Scientist: The target is a DNA-binding transcriptional regulator of the MarR family, from Salibacterium. The two sequences first.
Target sequence: MNKEEKQGIARNLLTLFPMMNKKLFPPSRSRQDNDLSITLFFILKTLEDFGDLTSTEVAKKLSIQKSNLTPLVQKLEDSRFVIRYSSAQDRRVKYMSLTEEGFRYLERSSFHLEEEVQKKLGDLQDEDLKKLDDSVLQLQTILAKLEQKR
Starting binder sequence: DEEVEALFREVIRRFRRKYRRGEMEGASEEELNALARRYIEVRRAKRRAEDSGDSRRVIAYFRRVLEEL

Folding the sequences together gives this model.
């Protein structure tokens, strides 16, 4: 596959994210209110999926600058969804940890988001739902092959 | 360690499933909180074991946790 064909794939992927956000996810959740932003949700999700992590590790997994992460972590601590503690082996290393309240928030929020997406999917016929499901699963399988720094 | 990460993902998946099943079946708030607390304990044990550098101890621990779930 040549360079021009790879460029076309990249453009299609970049188009997909805003389209999914616009068509599937509720707009009020991203703009205002006391609800956590999508970025804050993904910080919590990262801690759930990978365990306790340093700020550097979280920033790397989310592909954001560490300086942009600091105020978001503070907001999560203020909400009691995250705590920080020092490594027993090096007191300068601080881990971020999901709390019991953070875990419960994630489970309730995931369920609510799934319900909102299900309402949007109700506009689709069964044939299109099956195609969508197959396409999403294939995309996830292929993306899992991409190397991530360990 | 790739095996450690794979086992941890499975542990998380089973905790999430058990938590959701408990909610659907009307489990008490105490039962759900105990499950969340157990999950947090497992995460802390993972970090402590990783800091020690003993991947085999972490793997053995996760396999025991999976047997409980």
């Amino acid at each position: 596959m040549n360079k021009e064909e790879k460029q076309g794939i990249a453009r299609n992927l970049l188009t997909l994210f805003p389209m999914m956000n616009k068509k599937l996810f509720p707009p009020s959740r991203s703009r205002q209110d006391n609800d956590l932003s999508i970025t804050l949700f993904f910080i919590l999700k990262t801690l759930e999926d990978f365990g306790d992590l340093t700020s550097t590790e979280v920033a790397k997994k989310l592909s954001i600058q560490k300086s942009n992460l600091t105020p978001l972590v503070q907001k999560l601590e203020d909400s009691r969804f995250v705590i920080r503690y020092s490594s027993a082996q090096d007191r300068r290393v601080k881990y971020m940890s999901l709390t019991e309240e953070g875990f419960r928030y994630l489970e309730r929020s995931s369920f609510h988001l799934e319900e909102e997406v299900q309402k949007k999917l109700g506009d689709l016929q069964d044939e299109d739902l099956k195609k969508l499901d197959d396409s999403v699963l294939q995309l996830q399988t292929i993306l899992a092959k991409l190397e991530q720094k360990r | 360690d790739e095996e450690v990460e794979a086992l941890f993902r499975e542990v998380i998946r089973r905790f999430r499933r058990k938590y959701r099943r408990g909610e659907m079946e009307g489990a008490s708030e105490e039962e759900l909180n105990a499950l969340a607390r157990r999950y947090i304990e497992v995460r802390r044990a993972k970090r402590r074991a990783e800091d020690s550098g003993d991947s085999r101890r972490v793997i053995a621990y996760f396999r025991r946790v999976l047997e409980e779930l």

Colleague: Structures and outcomes here are all computed: each verdict rests on how a structure prediction model scores the interface, and no assay stands behind it.

Scientist: Step one is N33S with A36L. Does the pair give this binder better affinity for the target than the starting design has?

Colleague: Yes, much better predicted affinity. Both positions are on the binder's helix 2. N33 hydrogen-bonds to the target's R104, and S33 still does. A36 rests only against the target's F103, whereas L36 also reaches E100 and R104. The larger greasy side chain probably helps by covering more of that helix, though the two mutations are untested apart. Both go into the template.

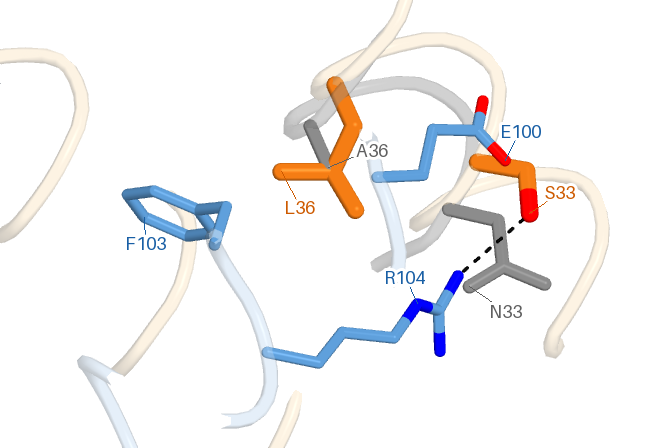
Close-up of N33S and A36L, old side chains gray and new ones orange, with target residues E100, F103 and R104 in blue. In every panel, a dashed line is a polar contact in that particular model; the discussion ignores those that don't recur across predictions.

Scientist: Step two is R43S. Is this variant expected to keep, gain or lose binding to the target?

Colleague: Likely to gain binding, by a plain margin. R43, also on helix 2, forms a salt bridge with the target's D52, hydrogen-bonds to the backbone of L47 and lies against G51 and L98. S43 is small and uncharged, and keeps only hydrogen bonds to D52, side chain and backbone. Those contacts alone don't explain a gain. One possibility is that R43's charge is spare, since the binder's R44 and R47 also engage D52. S43 joins the template.

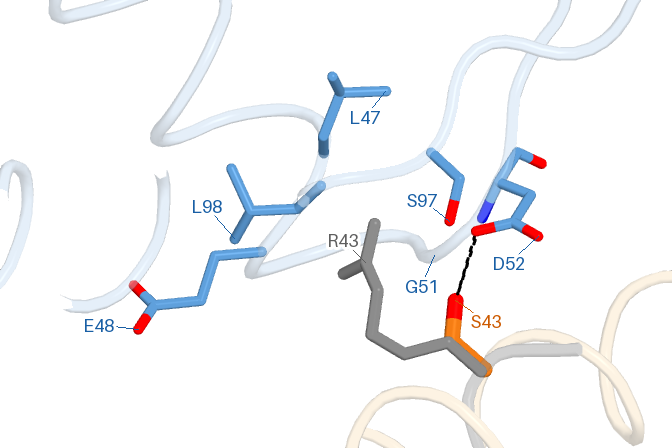
Close-up of R43S, with target residues L47, E48, G51, D52, S97 and L98.

Scientist: Step three is L36V with I40V. Is binding to the target diminished in this variant?

Colleague: Yes, strongly diminished in the prediction. Both mutations trim a hydrophobic side chain on helix 2. V36 still meets the target's E100 and F103 but loses R104. I40 sits against T99 and E100, while V40 has only a marginal contact with L98. Elsewhere, the binder's Y19 loses its hydrogen bond to R104, and R44 its salt bridge with D52. Less greasy surface is a likely factor, but this step can't say which valine matters more. The template keeps L36 and I40.

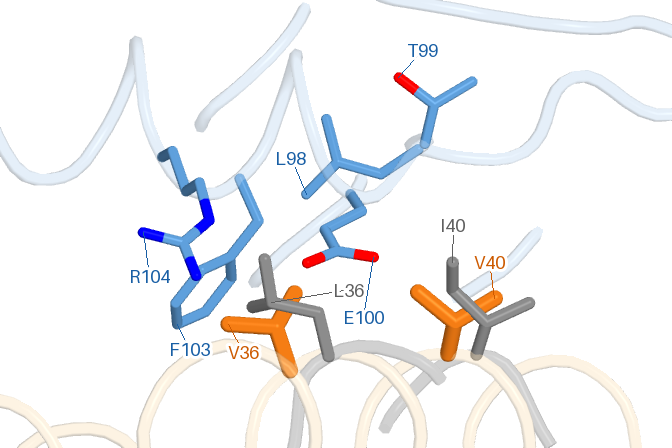
Close-up of L36V and I40V, with target residues L98, T99, E100, F103 and R104.

Scientist: Step four is R20K. Is binding better after it, or not?

Colleague: Not better; the prediction is essentially unchanged. R20, on helix 1, makes salt bridges with the target's E107 and E114. K20 keeps the positive charge but forms neither bridge, and only grazes F111. Meanwhile the binder's S33 gains a hydrogen bond to R104, and R44 one to S97, which may offset the loss. R20 stays in the template.

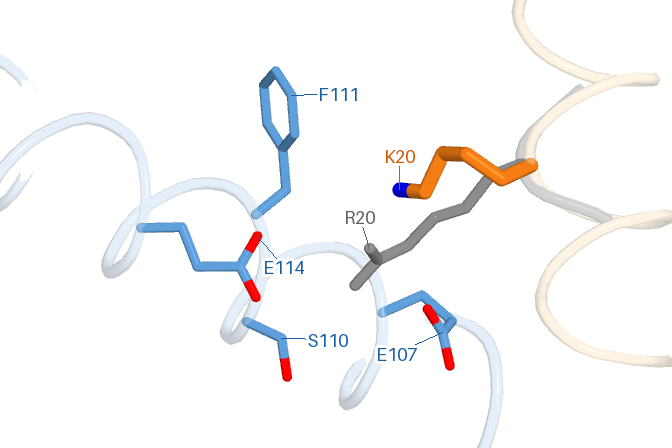
Close-up of R20K, with target residues E107, S110, F111 and E114.

Scientist: Step five is S52H. If it were made, would binding to the target suffer?

Colleague: No, binding is predicted to hold steady. S52 lies near the end of helix 2, at the rim of the interface, and has only a slight contact with the target's Q89. H52 is bulkier, yet its contact is just as slight. With so little at stake there, a neutral result is unsurprising. The template is unchanged.

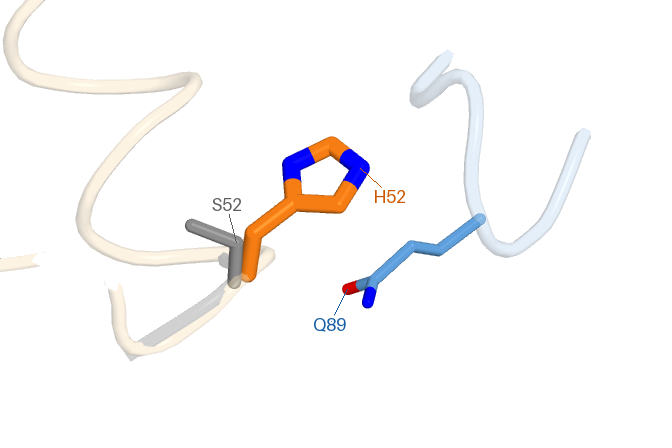
Close-up of S52H, with target residue Q89.

Scientist: Step six is E29K. Does it give the binder better affinity for the target than the template has?

Colleague: No, about equal predicted affinity. E29, near the start of helix 2, forms a salt bridge with the target's R104. Lysine reverses the charge, so that bridge goes and K29 finds no lasting partner. The binder's Y19 also loses its hydrogen bond to R104. On charge alone a drop would be reasonable, so the bridge seems to contribute little to the prediction. E29 is retained.

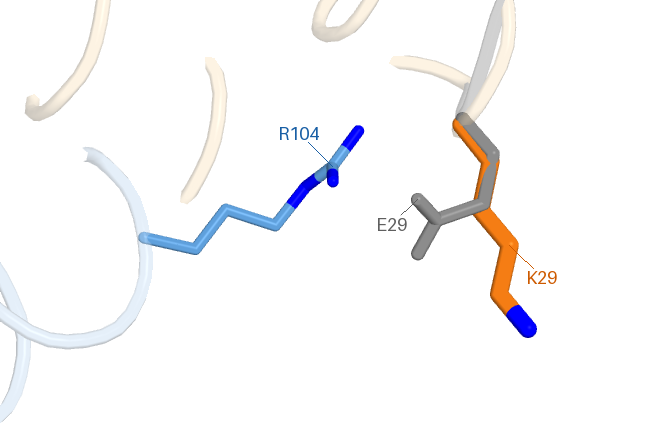
Close-up of E29K, with target residue R104.

Scientist: Step seven is Y19F, Y39M and S52T together. Is this variant expected to keep, gain or lose binding?

Colleague: Likely to gain binding, again by a plain margin. On helix 1, Y19 touches the target's F103 and E107 and hydrogen-bonds to R104; F19 has no hydroxyl and keeps only E107. On helix 2, Y39 hydrogen-bonds to the backbone of L47 and lies against L98, while M39 turns to F103. T52 grazes Q89 just as S52 does. The binder's S33 regains its bond to R104, but S43 loses both of its bonds to D52. M39 puts a flexible hydrophobic chain against an aromatic ring, which may help, but nothing here separates the three mutations. All of them enter the template.

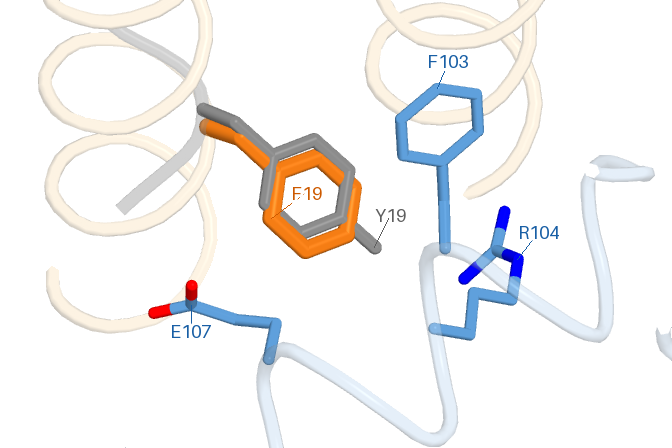
Close-up of Y19F, with target residues F103, R104 and E107.

Scientist: Step eight is V58A. Is binding to the target diminished?

Colleague: No, it is undiminished in the prediction. V58 is on helix 3, which has no steady contact with the target, and A58 has none either. Trimming a side chain that far from the interface removes nothing the target can feel. The template still carries V58.

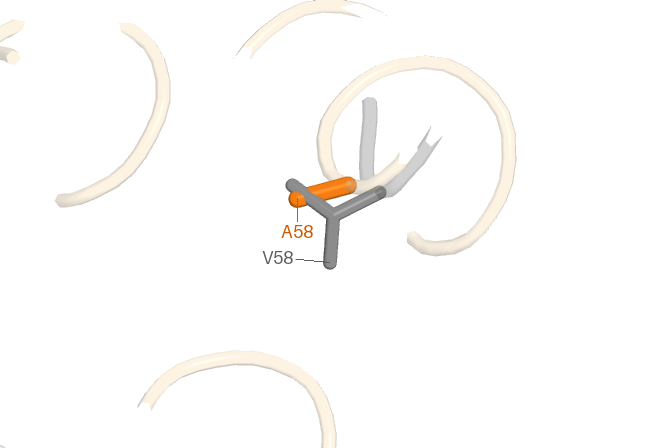
Close-up of V58A, where no target residue is close enough to be drawn.

Scientist: Step nine is E5D, V58A and Y61L. Is binding better after these, or not?

Colleague: Not better; predicted to be about the same. E5, on helix 1, has a faint contact with the target's F50, and D5, one carbon shorter, loses it. Positions 58 and 61 on helix 3 stay clear of the target with either residue. The binder's F15 gains contact with F103, without any visible benefit. None of the three is adopted.

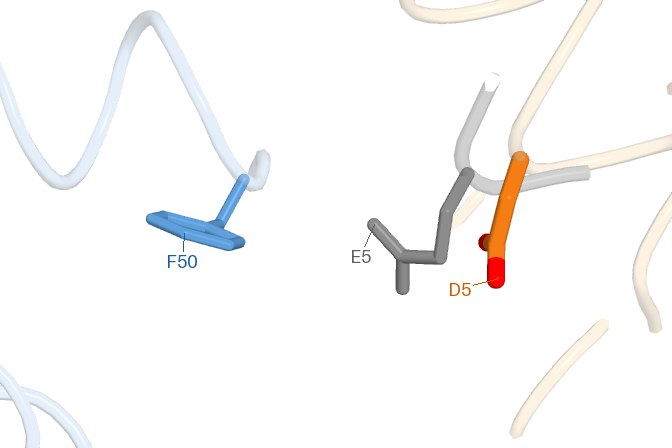
Close-up of E5D, with target residue F50.

Scientist: Step ten is I40V with R44H. If both were made, would binding to the target suffer?

Colleague: No, it is expected to hold steady. V40 keeps all of I40's neighbors in the current template: the target's T99, E100 and F103. R44 has a salt bridge with D52, hydrogen bonds to Y85 and S97, and packing against Y85. H44 keeps a hydrogen bond to D52 and the contact with Y85, so the smaller aromatic ring still serves part of arginine's role. Some contacts shift elsewhere: the binder's E23 gains a salt bridge with R108, and S33 loses E100. The template keeps I40 and R44.

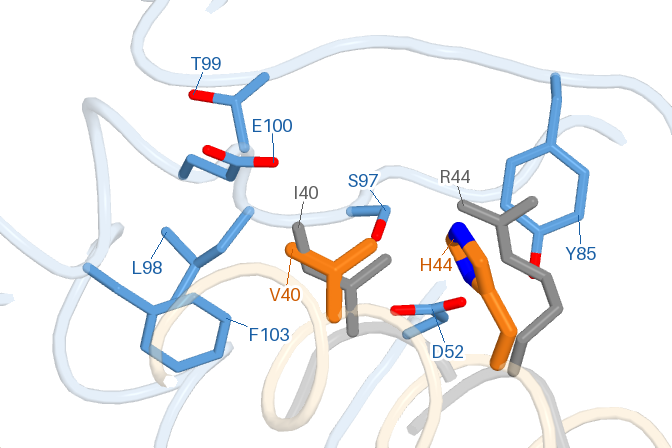
Close-up of I40V and R44H, with target residues D52, Y85, S97, L98, T99, E100 and F103.

Scientist: Step eleven is E41A with R44H. Does this pair give better affinity than the template?

Colleague: No, far poorer predicted affinity. The model can't place this variant on the target with any confidence, so there are no new contacts to read. H44 was tolerated beside V40 in step ten, which draws suspicion to E41A or to the combination. Yet E41, on helix 2, has no steady contact with the target, so the interface doesn't explain the loss. The template keeps both original residues.

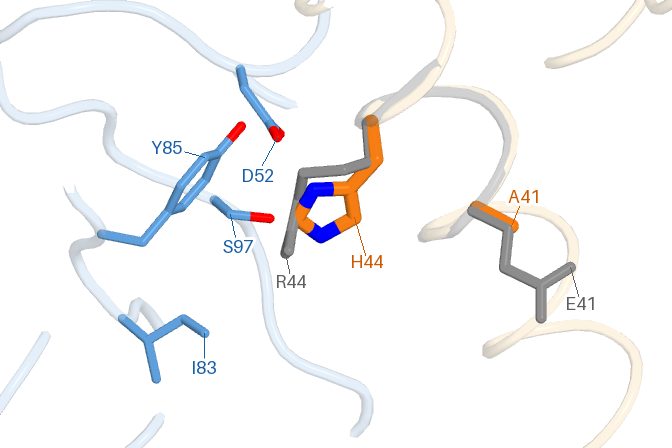
Close-up of E41A and R44H, with the variant laid onto the earlier design's pose and target residues D52, I83, Y85 and S97.

Scientist: Step twelve is I12K, R16S and D51L. Is the variant expected to keep, gain or lose binding?

Colleague: Likely to lose binding, and heavily. On helix 1, I12 rests against the target's E48; K12 still does, and gains a salt bridge with D49, but brings its charge close to the positive K45. R16 gives up a salt bridge with E48, and S16 has a hydrogen bond to E107 instead. At the end of helix 2, D51 contacts Q89 and Y95 and hydrogen-bonds to Y95; L51, which can't form such a bond through its side chain, loses all of that. The binder's F8 also lets go of F50 and G51. The three can't be ranked from this step, and the template keeps I12, R16 and D51.

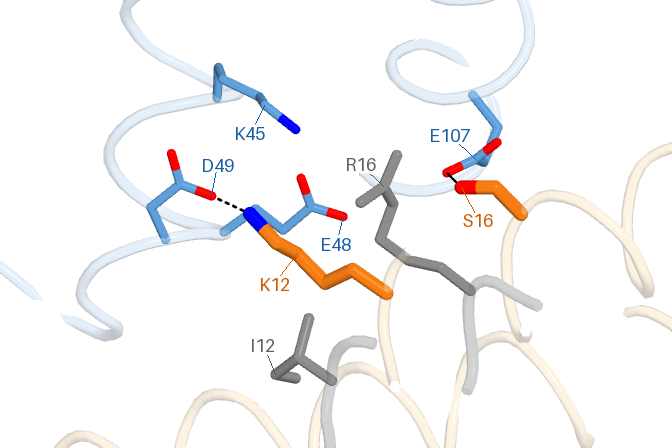
Close-up of I12K and R16S, with target residues K45, E48, D49 and E107.

Scientist: Step thirteen is I40V by itself. Is binding to the target diminished?

Colleague: No, it is undiminished in the prediction. V40 touches the same target residues as I40: T99, E100 and F103. Valine is one carbon smaller but equally greasy, which seems to be enough here. So in this template I40V is neutral alone, and the heavy loss in step three more likely involves L36V, although the background there was different. I40 remains.

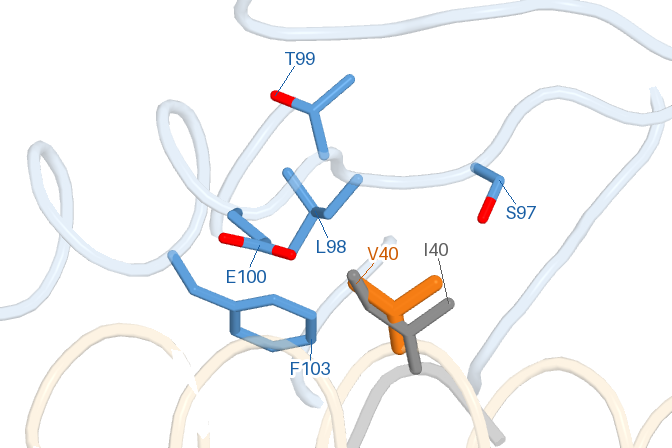
Close-up of I40V, with target residues S97, L98, T99, E100 and F103.

Scientist: Step fourteen is L32A, L36F and M39A. Is binding better after them, or not?

Colleague: Not better; unchanged, by the prediction. All three are on helix 2. A32 drops a faint contact with the target's R104. F36 keeps E100, F103 and R104 and adds E107, so a large aromatic side chain seems to fit there. A39, though much smaller than M39, still touches F103. The binder's E23 and E29 also pick up salt bridges with R108. Gains and losses may be cancelling out. The template is kept as it was.

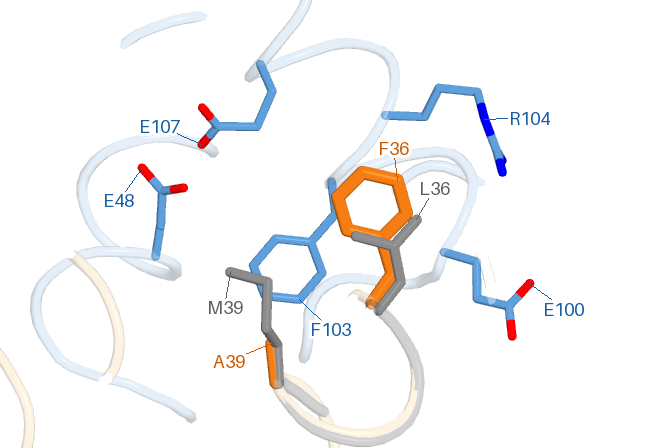
Close-up of L36F and M39A, with target residues E48, E100, F103, R104 and E107.

Scientist: Step fifteen is R47H. If it were made, would binding to the target suffer?

Colleague: Yes, binding is predicted to suffer badly. R47, on helix 2, forms a salt bridge with the target's E57, hydrogen-bonds to the backbone of D52, and packs against D52 and Y95. H47 keeps Y95 and adds Y85, but loses both E57 and D52. Histidine is shorter and mostly uncharged at neutral pH, so it is a poor stand-in next to two acids. As a single mutation, this points directly at position 47. R47 stays.

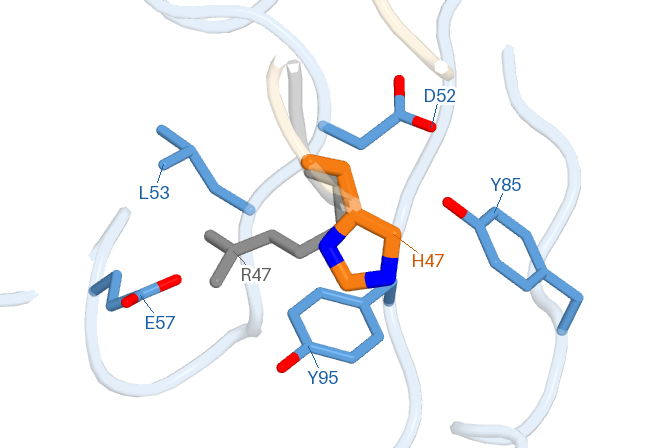
Close-up of R47H, with target residues D52, L53, E57, Y85 and Y95.

Scientist: Step sixteen is F8L, E29Q and L36M. Does this set give better affinity than the template?

Colleague: No, far poorer predicted affinity. F8, on helix 1, lies against the target's D49, F50 and G51, while L8 only brushes F50. Q29 is uncharged and loses the salt bridge with R104, but step six suggests that bridge matters little. M36 keeps all of L36's contacts. The lost aromatic surface at position 8 is therefore the likeliest cause, though it isn't isolated. The template keeps all three residues.

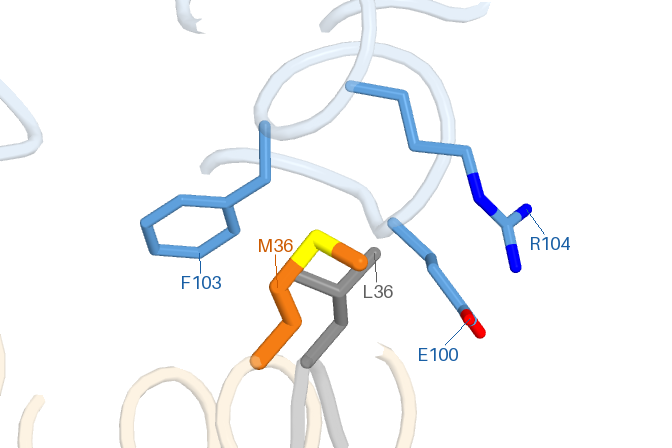
Close-up of L36M, with target residues E100, F103 and R104.

Scientist: Step seventeen is V11A with A34S. Is it expected to keep, gain or lose binding?

Colleague: Likely to keep it. V11 on helix 1 and A34 on helix 2 have no steady contact with the target, and neither do their replacements. The binder's F19 gains contact with R104, with no predicted benefit. Neither mutation is taken up.

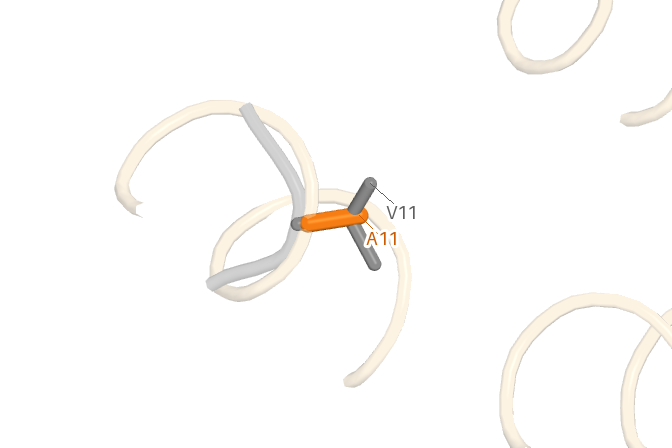
Close-up of V11A, where no target residue is close enough to be drawn.

Scientist: Step eighteen is Y61L alone. Is binding to the target diminished?

Colleague: No, it is predicted to be undiminished. Position 61, on helix 3, is away from the target with either side chain. F15 again gains contact with the target's F103, as in step nine, and again nothing improves. Y61 stays.

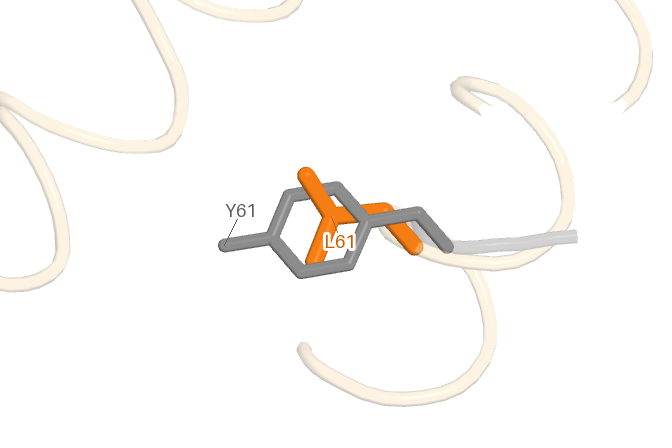
Close-up of Y61L, where no target residue is close enough to be drawn.

Scientist: Step nineteen is E2P. Is binding better after it, or not?

Colleague: Not better; unchanged in the prediction. E2 is at the very start of helix 1 and has no steady contact with the target, nor does P2. Proline often disrupts the middle of a helix but is commonly tolerated in its first turn, which fits a neutral result. E2 stays.

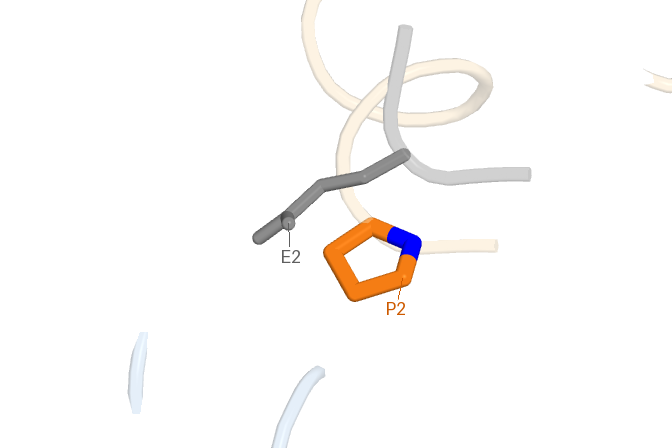
Close-up of E2P, where no target residue is close enough to be drawn.

Scientist: Which design stands at the end, and what does this target want from a binder?

Colleague: The best is the step seven design, predicted to be far better than the start. It carries Y19F, N33S, A36L, Y39M, R43S and S52T.
Final binder sequence: DEEVEALFREVIRRFRRKFRRGEMEGASEEELSALLRRMIEVSRAKRRAEDTGDSRRVIAYFRRVLEEL

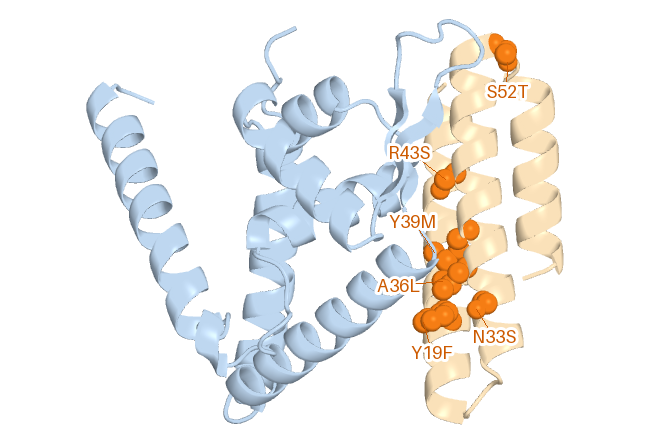
The whole final complex, target pale blue and binder pale orange, with the side chains that differ from the start as orange spheres.

Colleague: The predictions favor a binder whose helix 2 does most of the work, with helix 1 beside it.

Position 47 has the clearest demand: a long, positive arginine facing the target's D52 and E57. Position 36 favors a large hydrophobic side chain against E100, F103 and R104. Leucine came in with a large gain and phenylalanine was tolerated, while valine and methionine appeared only in losing combinations. Position 40 needs something greasy, and valine serves as well as isoleucine in the later template. Position 8 probably wants its aromatic ring against F50.

More charge isn't always better. Serine is favored over arginine at 43, and the salt bridges of R20 and E29 look expendable when changed singly. R44 can become histidine in one pairing but not in another, so treat it with care.

What to avoid: shortening R47, shrinking position 36, and changing I12, R16 and D51 together. Be wary of E41A too, even though that residue has no steady contact with the target. The changes tried on helix 3 were neutral, so further gains are more likely to come from the residues that face the target.